# Mutating a nanobody against ribosomal RNA large subunit methyltransferase H

The target is ribosomal RNA large subunit methyltransferase H from *Methylobacterium nodulans*.

Target sequence: MRLALVAVGRLKRGPERELVETYRERADALARGLGFSAVQVTELAESRARRAPDRCAEEGAAILDAVPPGSALVVMDEGGRPVTSLALAEQVGAWRDGGRPGLAIVIGGADGLCESVKRRADLLFAFGAATLPHGLVRVLVLEQLYRVMTILAGHPYHRGAP

Starting nanobody, numbered sequentially along the chain: EVQLVESGGGLVQPGGSLRLSCAASGFIFELAVMAWYRQAPGKGRELVAGIFFDGVTAYADSVKGRFTISRDNAKNTLYLQMNSLRPEDTAVYYCAALTLNIRTGAYTLHWGQGTLVTVSS

This is the structural model for those sequences.
């Protein structure tokens, strides 16, 4: 099963970018032994269109084009719901065991995601009710992916956390 | 009720040192991601250093090698050791906690009131 993070916008050099790479590498190392491919991160350009709806539509089209066919789609959205790491691991395991060819986690730009992307979601996900900084959202996505891999592997990292 | 109370700010000469503390309550400290942010006059708030519950740390390039973030989970306290201070480090420093609701998996970002650090010759 292929694993992808597709995010709109380039994460600038700094502490958030370092954390993203740390957790990407850790997730990638475990994923290969669990029936997943290498964890791929794709950064897409922000739209330069003048209107927010046009930016969202252009970015949405680019996102869907970058998502491997037949992938389970986890959409990061403020209107989504939080899930525990254990619940997320169960869902990811079920998609793998059910023969889904991939999993893509998508993060929109500053204007959010258009309805066409959200309607395709298998899971509309948020880390909480409040808006989080975009760089922090990417770090948390990669940390959650690593944590999911540790749960599926029986690795002790998840001990003492939900 | 989440509370974050910073202390240790003040006036210091260039090349000096300060140690900031953040006393935390109202959440499961060992499960939180903790960070220091700063805001210089007329500028946005920027991440200075972060520390995850597993001890993974990251620093802004401008402070690497000079600042050290640490946490004491037994005392529910976050620290920032600031060495070789420069005038450009002058800012209000904010403690930040990304807290976890263990029942839902939800994260919430909380801020302290801030402590002023002035580096001036």
């Amino acid at each position: 099963m292929r694993l992808a993070l597709v995010a709109v916008g380039r994460l600038k050099r700094g502490p958030e970018r370092e954390l993203v790479e740390t957790y990407r590498e850790r997730a990638d190392a475990l994923a290969r032994g669990l029936g997943f491919s290498a964890v791929q991160v794709t950064e897409l350009a922000e739209s330069r269109a003048r209107r927010a709806p046009d930016r969202c539509a252009e970015e949405g089209a680019a996102i869907l084009d970058a998502v491997p066919p037949g992938s389970a789609l986890v959409v990061m959205d403020e209107g989504g719901r939080p899930v525990t790491s254990l619940a997320l691991a169960e869902q990811v395991g079920a998609w793998r065991d059910g023969g889904r060819p991939g999993l893509a986690i998508v993060i929109g730009g500053a204007d959010g995601l258009c309805e066409s992307v959200k309607r395709r979601a298998d899971l509309l996900f948020a880390f909480g009710a409040a808006t989080l900084p975009h760089g922090l959202v990417r770090v948390l996505v990669l940390e959650q992916l690593y944590r999911v891999m540790t749960i599926l592997a029986g690795h002790p990292y998840h001990r003492g956390a939900p | 009720e989440v509370q974050l109370v910073e202390s240790g700010g003040g006036l210091v000469q260039p090349g000096g040192s300060l140690r900031l503390s953040c006393a935390a309550s109202g959440f499961i400290f060992e499960l939180a991601v903790m960070a220091w942010y700063r805001q210089a006059p007329g500028k946005g708030r920027e991440l200075v250093a972060g520390i995850f519950f597993d001890g993974v740390t990251a620093y802004a390039d401008s402070v690497k090698g000079r600042f050290t973030i640490s946490r004491d989970n037994a005392k529910n306290t976050l620290y920032l050791q600031m060495n070789s201070l420069r005038p450009e480090d002058t800012a209000v420093y904010y403690c930040a906690a990304l807290t976890l609701n263990i029942r839902t998996g939800a994260y919430t970002l909380h801020w302290g009131q801030g402590t002023l650090v002035t580096v001036s010759s």

All structures and binding effects described here are computed predictions, not experimental measurements.

## 1. A106L

The A106L variant's engagement with the target likely fades. In the binder's CDR3, Ala106 rests against target Pro82. Leucine keeps that contact and reaches target Gly128, while binder Tyr107 gains packing against target Leu140 and a hydrogen bond to Gln144. These added contacts do not explain the decline. The starting design stays in place.

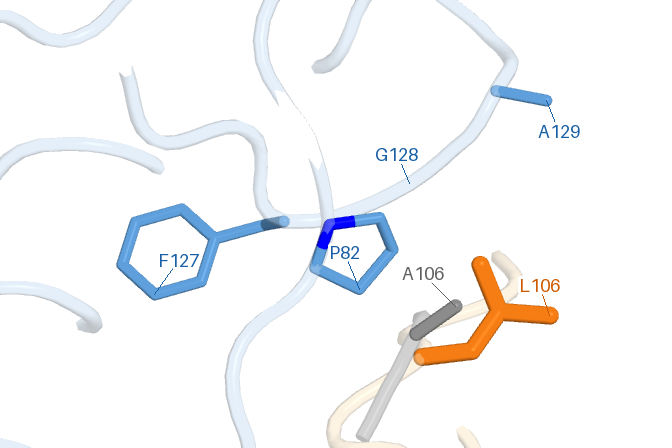
A106L near target Pro82, Phe127 and Gly128, with the old side chain gray, the new one orange and target residues blue. Each close-up shows one of several predicted models, with close polar atoms joined by dashes; the text goes by what most predictions agree on, which may be fewer bonds.

## 2. F52R, L98G, T104Q, Y107F

This variant combines F52R, L98G, T104Q and Y107F, and its predicted binding is far weaker than that of the starting design. It cannot be placed reliably on the target and is dropped.

Before mutation, Phe52 in CDR2 lies against target Leu19, Tyr23, Val139 and Glu143. In CDR3, Leu98 meets target Leu136 and Leu140, Thr104 grazes a target loop, and Tyr107 pairs its backbone with target Phe127. Adding a charge at 52 and removing the side chain at 98 could both spoil hydrophobic packing, but no single mutation can be blamed.

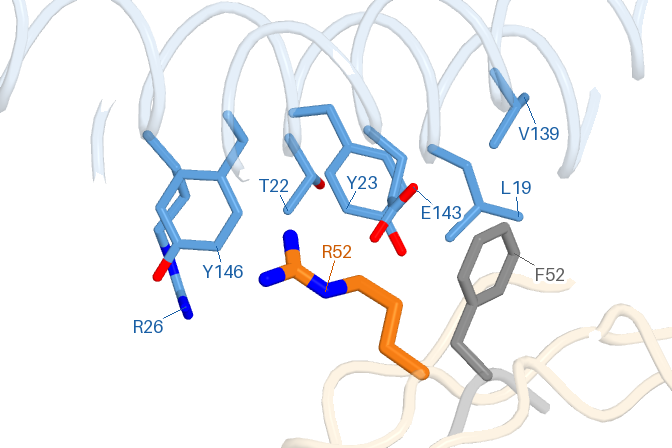
F52R among target Leu19, Tyr23, Val139 and Glu143.

## 3. A58M

Modeling suggests that, upon A58M, the binder loses affinity for the target. Like alanine, methionine at this CDR2 position touches the target helix at Pro15 and Leu19. However, the salt bridge from binder Asp61 to target Arg13 disappears, and binder Val56 and Leu98 lose their respective packing against target Tyr23 and Leu136. The longer side chain may wedge the surfaces apart. Ala58 stays.

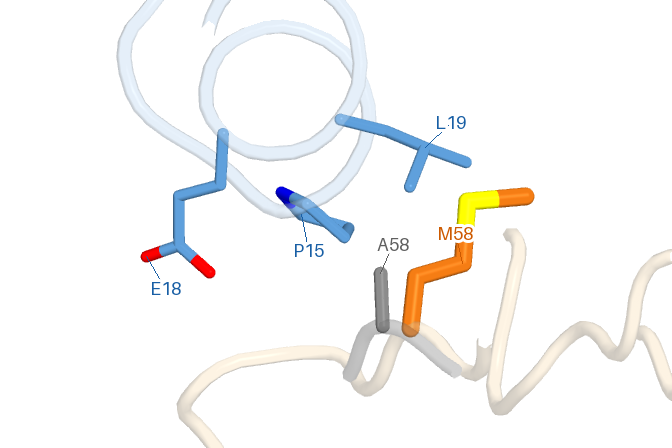
A58M beside target Pro15, Glu18 and Leu19.

## 4. T104F

For the binder in complex with the target, T104F is predicted to be a strongly affinity-reducing change. Thr104 in CDR3 only brushes target Pro82, Val83 and Thr84, and phenylalanine does no more. Elsewhere, binder Phe53 loses its packing against target Tyr157. A large ring may fit poorly at this edge, although the contacts hardly account for so large a drop. Threonine is retained.

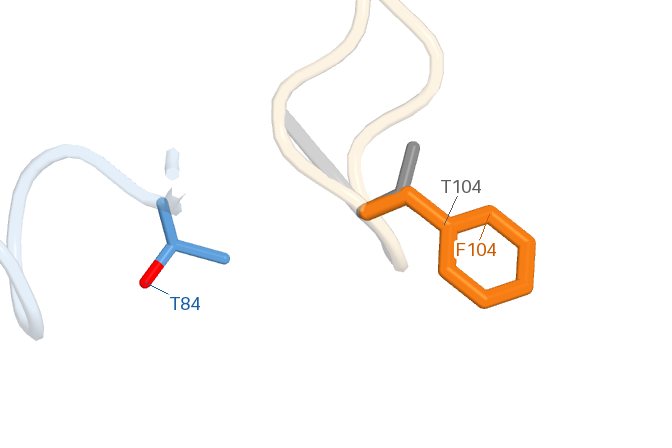
T104F next to target Thr84.

## 5. F53Y

In the computational screen, F53Y is predicted to leave binding about unchanged. Phe53 in CDR2 contacts target Glu143, Arg147 and Tyr157, whereas tyrosine keeps only Glu143. This suggests that the packing against Arg147 and Tyr157 contributes little. With no clear gain, Phe53 stays.

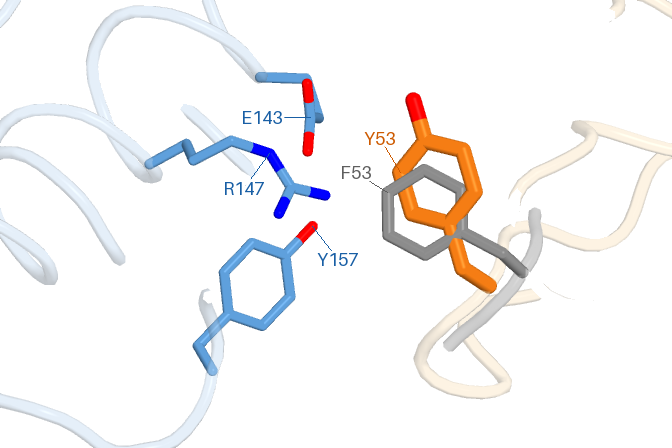
F53Y with target Glu143, Arg147 and Tyr157.

## 6. A58Y

The A58Y variant's predicted hold on the target weakens. Tyrosine still meets target Pro15 and Leu19, but binder Val56, Asp61 and Leu98 lose the same contacts as with methionine. Since a flexible chain and an aromatic ring cause the same disruption, size is the probable cause. Alanine is kept.

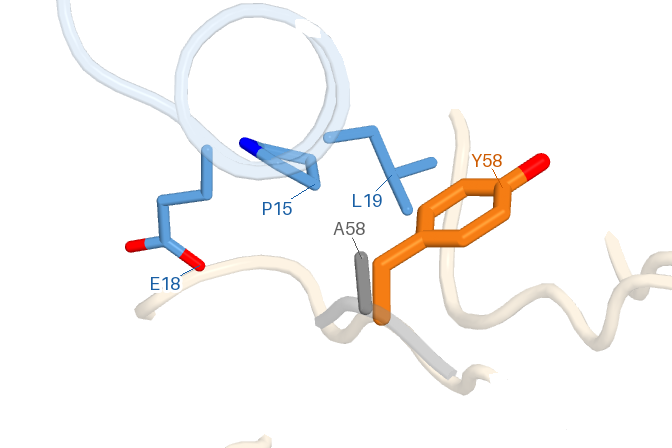
A58Y beside target Pro15, Glu18 and Leu19.

## 7. T104L

The variant assessed here is T104L, and its predicted binding is far weaker than that of the best design so far. Leucine merely skims target Pro82 and Val83. Binder Tyr107 gains a hydrogen bond to target Gln144, while binder Val56 loses its packing against target Tyr23. The contacts again explain little, but a larger hydrophobic residue may disturb the shape of CDR3. Thr104 stays.

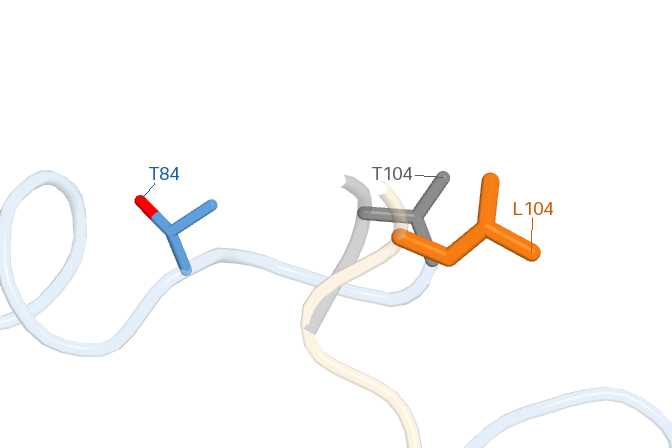
T104L next to target Thr84.

## 8. L31E

Modeling suggests that, with L31E, the binder gains affinity. Leu31 in CDR1 only grazes target Ala161, and glutamate makes no lasting contact. Elsewhere, binder Phe52 trades target Tyr23 and Glu143 for Leu136, and binder Phe53 leaves target Arg147. Binder Ala60 now meets target Pro15, and binder Tyr107 hydrogen-bonds to target Gln144.

The benefit seems indirect: a charged residue may suit this position better than a largely unused hydrophobic one, letting the binder settle differently. L31E is carried forward.

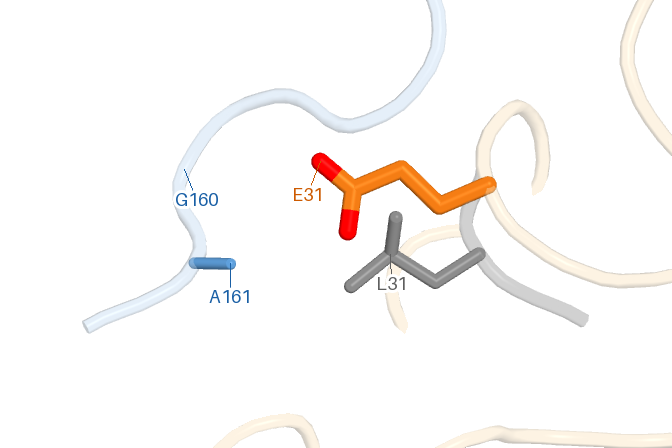
L31E with target Gly160 and Ala161.

## 9. V56I

In the modeled complex, V56I is a roughly affinity-neutral change. Val56 in CDR2 now sits loosely by target Leu19, Thr22, Tyr23 and Arg26. Isoleucine's extra carbon brings it against Tyr23 and Arg26, apparently adding too little to matter. The L31E design remains the best so far.

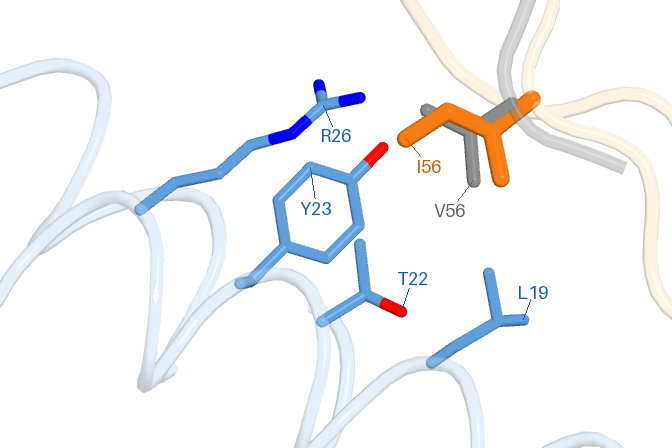
V56I facing target Leu19, Thr22, Tyr23 and Arg26.

## 10. A58W

A58W is predicted to weaken binding greatly. Where binder Ala58 fits against target Pro15 and Leu19, tryptophan yields no dependable bound arrangement, so its contacts are unknown. Together with methionine and tyrosine, this suggests there is little room against the helix. The variant is discarded.

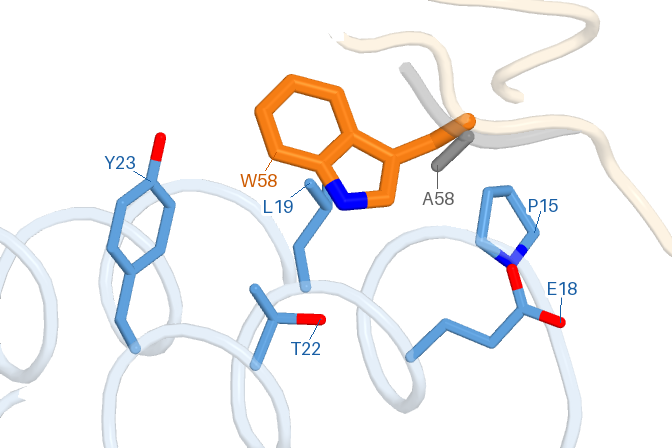
A58W laid onto the earlier design's pose, near target Pro15, Glu18, Leu19, Thr22 and Tyr23.

## 11. G55D, V56I, I102L, A106I

With G55D, V56I, I102L and A106I, predicted engagement with the target intensifies. In CDR2, position 55 stays free of steady contact, while Ile56 settles against target Thr22, Tyr23 and Arg26. In CDR3, Leu102 rests on target Gly160, replacing isoleucine's glancing contacts with Thr84, Ala161 and Pro162. Binder Ile106 keeps alanine's contact with target Pro82.

Closer packing may help, but V56I alone is about neutral and the other mutations are not isolated. All four are carried forward.

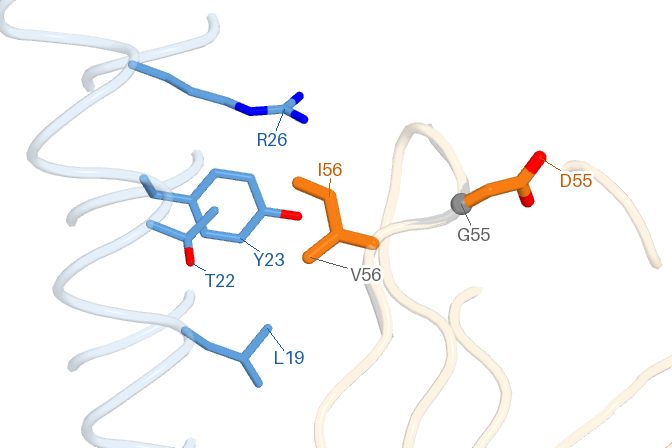
V56I and G55D with target Leu19, Thr22, Tyr23 and Arg26.

## 12. F53M, L100S, L102F, T104V

Here the variant carries F53M, L100S, L102F and T104V, and its computed binding is weaker than that of the best design so far. Binder Met53 preserves phenylalanine's backbone hydrogen bond to target Tyr23 and its contact with Glu143, but loses Tyr157. In CDR3, Ser100 gives up light contact with target Gln144 and Arg147, Phe102 loses target Gly160, and Val104 remains peripheral. Binder Tyr107 also loses a hydrogen bond to target Glu143. Several small losses may add up, and the set is dropped.

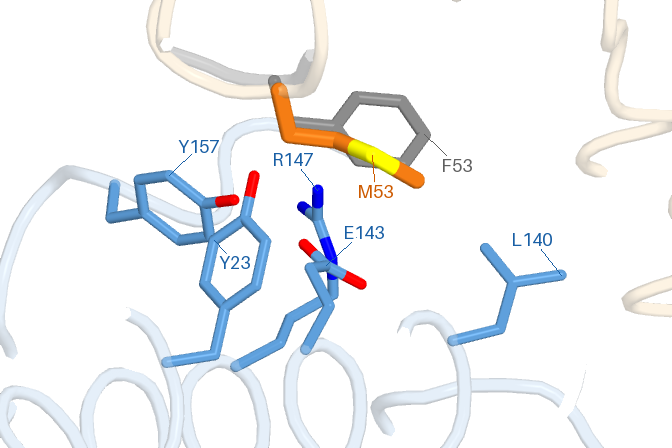
F53M among target Tyr23, Glu143, Arg147 and Tyr157.

## 13. I56V

Modeling suggests that, upon I56V, the binder roughly retains its affinity. Valine keeps target Thr22 and Tyr23 but no longer presses against Arg26. As in variant 9, either branched side chain seems adequate, so the gain in variant 11 probably owes little to position 56. Ile56 stays.

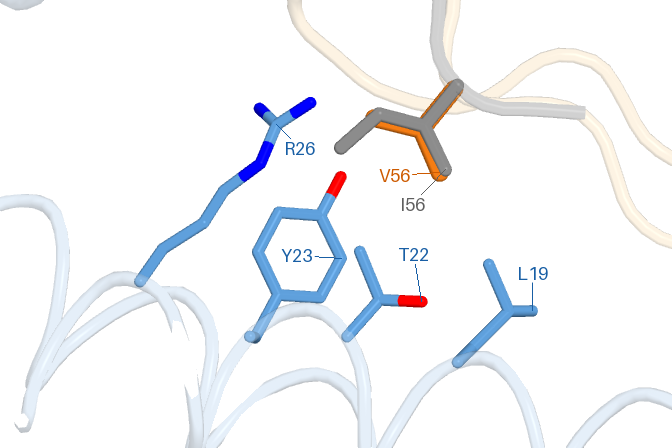
I56V facing target Leu19, Thr22, Tyr23 and Arg26.

## 14. F53H, I56N, A58L, L102P

Together, F53H, I56N, A58L and L102P are predicted to be a strongly affinity-reducing change. Binder His53 hydrogen-bonds to target Tyr157 but loses Tyr23 and Glu143. Binder Asn56 only skims the target helix, and Pro102 loses target Gly160. Binder Leu58 still meets target Pro15 and Leu19, yet framework Leu47, Ala60 and Asp61 lose packing against target Glu16, Pro15 and Arg13, respectively. That fits crowding at 58, although the other mutations may contribute. None is kept.

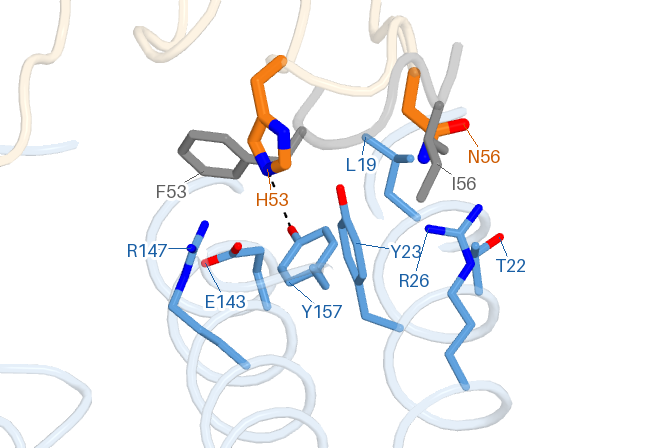
F53H and I56N with target Thr22, Tyr23, Arg26, Glu143 and Tyr157.

## 15. I28T

The screen predicts that I28T leaves binding about the same. Neither isoleucine nor threonine at this CDR1 position makes sustained contact with the target, which probably explains the indifference. Ile28 is retained.

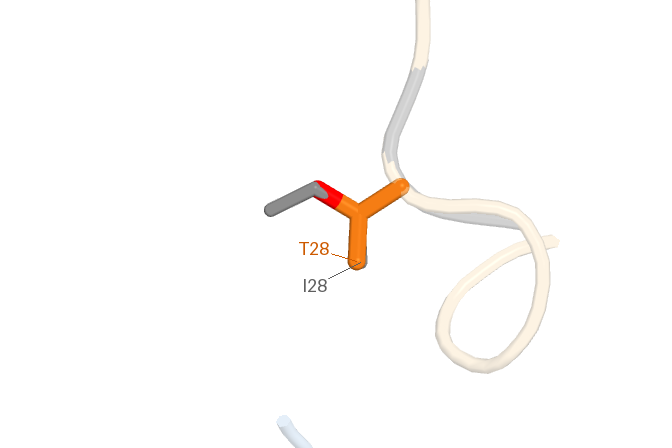
I28T, with no target residue close enough to be drawn.

## 16. F53Q, L102Q, T104G, Y107I

With F53Q, L102Q, T104G and Y107I, engagement with the target is expected to fade sharply. Binder Ile107 keeps the backbone hydrogen bond and packing with target Phe127, but lacks tyrosine's contact with Leu140 and hydrogen bonds to Glu143 and Gln144. Binder Gln53 exchanges target Tyr23 and Glu143 for hydrogen bonds to Arg147 and the Tyr157 backbone. Binder Gln102 loses target Gly160, and Gly104 grazes only target Thr84.

Binder Phe52, Ala60 and Asp61 also lose packing, though Leu98 regains target Leu136. Removing tyrosine's ring and hydroxyl is a plausible cost, but it is not tested alone. The variant is set aside.

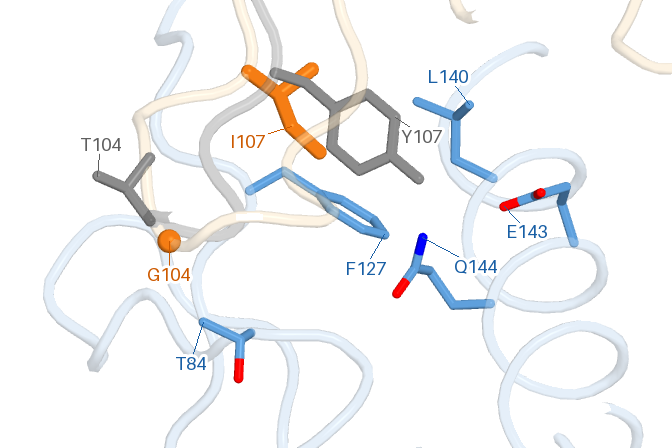
Y107I and T104G with target Thr84, Phe127, Leu140, Glu143 and Gln144.

## 17. F52W, A58M, G105I, Y107L

The variant under assessment combines F52W, A58M, G105I and Y107L, and its predicted binding is far weaker than that of the best design so far. No trustworthy complex emerges, and it is dropped.

Beforehand, binder Phe52 nestles among target Leu19, Leu136 and Val139, and Gly105 in CDR3 brushes target Pro82 to Thr84 and Phe127. Larger residues may crowd both sites. A58M is already unfavorable alone, and leucine at 107 cannot form tyrosine's side-chain hydrogen bonds, so several causes are possible.

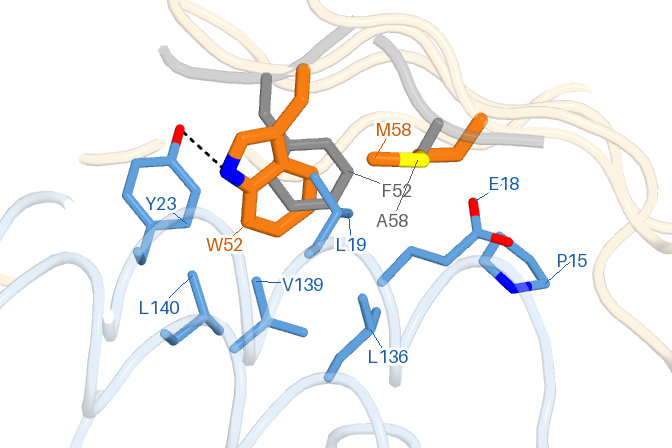
F52W and A58M with target Pro15, Leu19, Leu136 and Val139.

## 18. D54G

Modeling suggests that, upon D54G, the binder gains affinity. Asp54 in CDR2 forms a salt bridge with target Arg26 and lies against Tyr157, whereas glycine scarcely reaches either. Binder Phe53 and Asp61 also lose packing against target Tyr157 and Arg13, respectively. The contacts therefore do not explain the gain. Glycine may relax the loop or relieve repulsion with neighboring binder Asp55. D54G is kept.

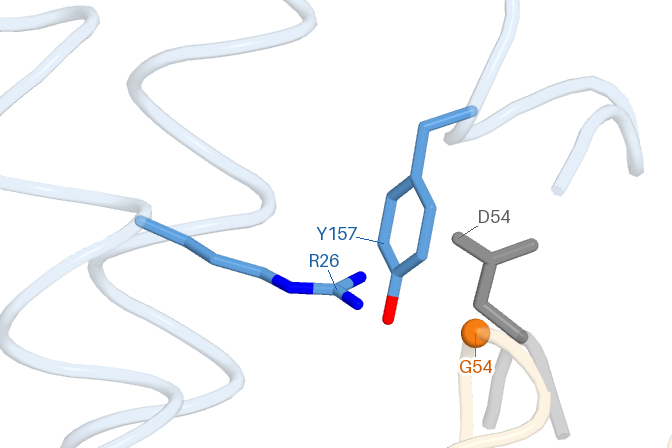
D54G near target Arg26 and Tyr157.

## The resulting design

The best design overall carries L31E, D54G, G55D, V56I, I102L and A106I. It is predicted to bind far better than the starting nanobody, and its interface is modeled with confidence.

Final sequence: EVQLVESGGGLVQPGGSLRLSCAASGFIFEEAVMAWYRQAPGKGRELVAGIFFGDITAYADSVKGRFTISRDNAKNTLYLQMNSLRPEDTAVYYCAALTLNLRTGIYTLHWGQGTLVTVSS

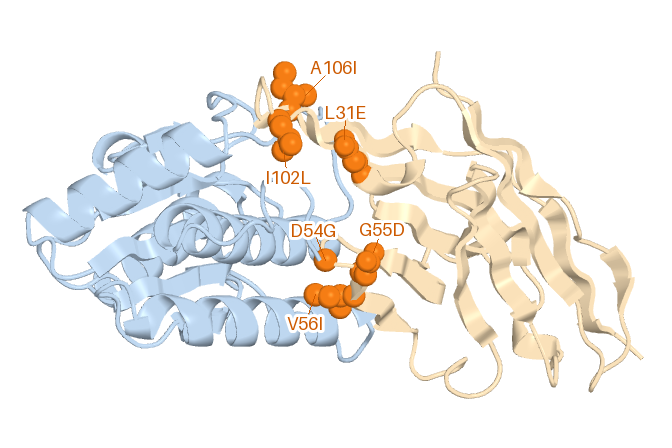
The whole final complex, with the target pale blue, the binder pale orange and side chains that differ from the start as orange spheres.

## What this target wants from a binder

The predictions favor a close, hydrophobic fit of CDR2 against the target helices. Binder Phe52 covers target Leu19, Leu136 and Val139, while a small Ala58 fits against target Pro15 and Leu19. Either isoleucine or valine serves at 56, and either phenylalanine or tyrosine at 53. Framework Leu47 and Ala60 add packing at target Pro15, and binder Asp61 and Lys64 form salt bridges with target Arg13 and Glu18.

In CDR3, the favored design keeps Tyr107, which pairs its backbone with target Phe127, lies against Leu140 and hydrogen-bonds to Gln144. Aliphatic binder residues Leu98, Leu102, Ile106 and Leu109 meet target Leu140, His158, Pro82 and Pro133, respectively. The predictions also favor binder Glu31 and, alongside Asp55, Gly54, although neither makes firm target contact.

They disfavor bulky residues at 58, phenylalanine or leucine in place of Thr104, and leucine at 106. Replacing binder Phe52 or Tyr107 looks risky, though that evidence comes only from combined mutations.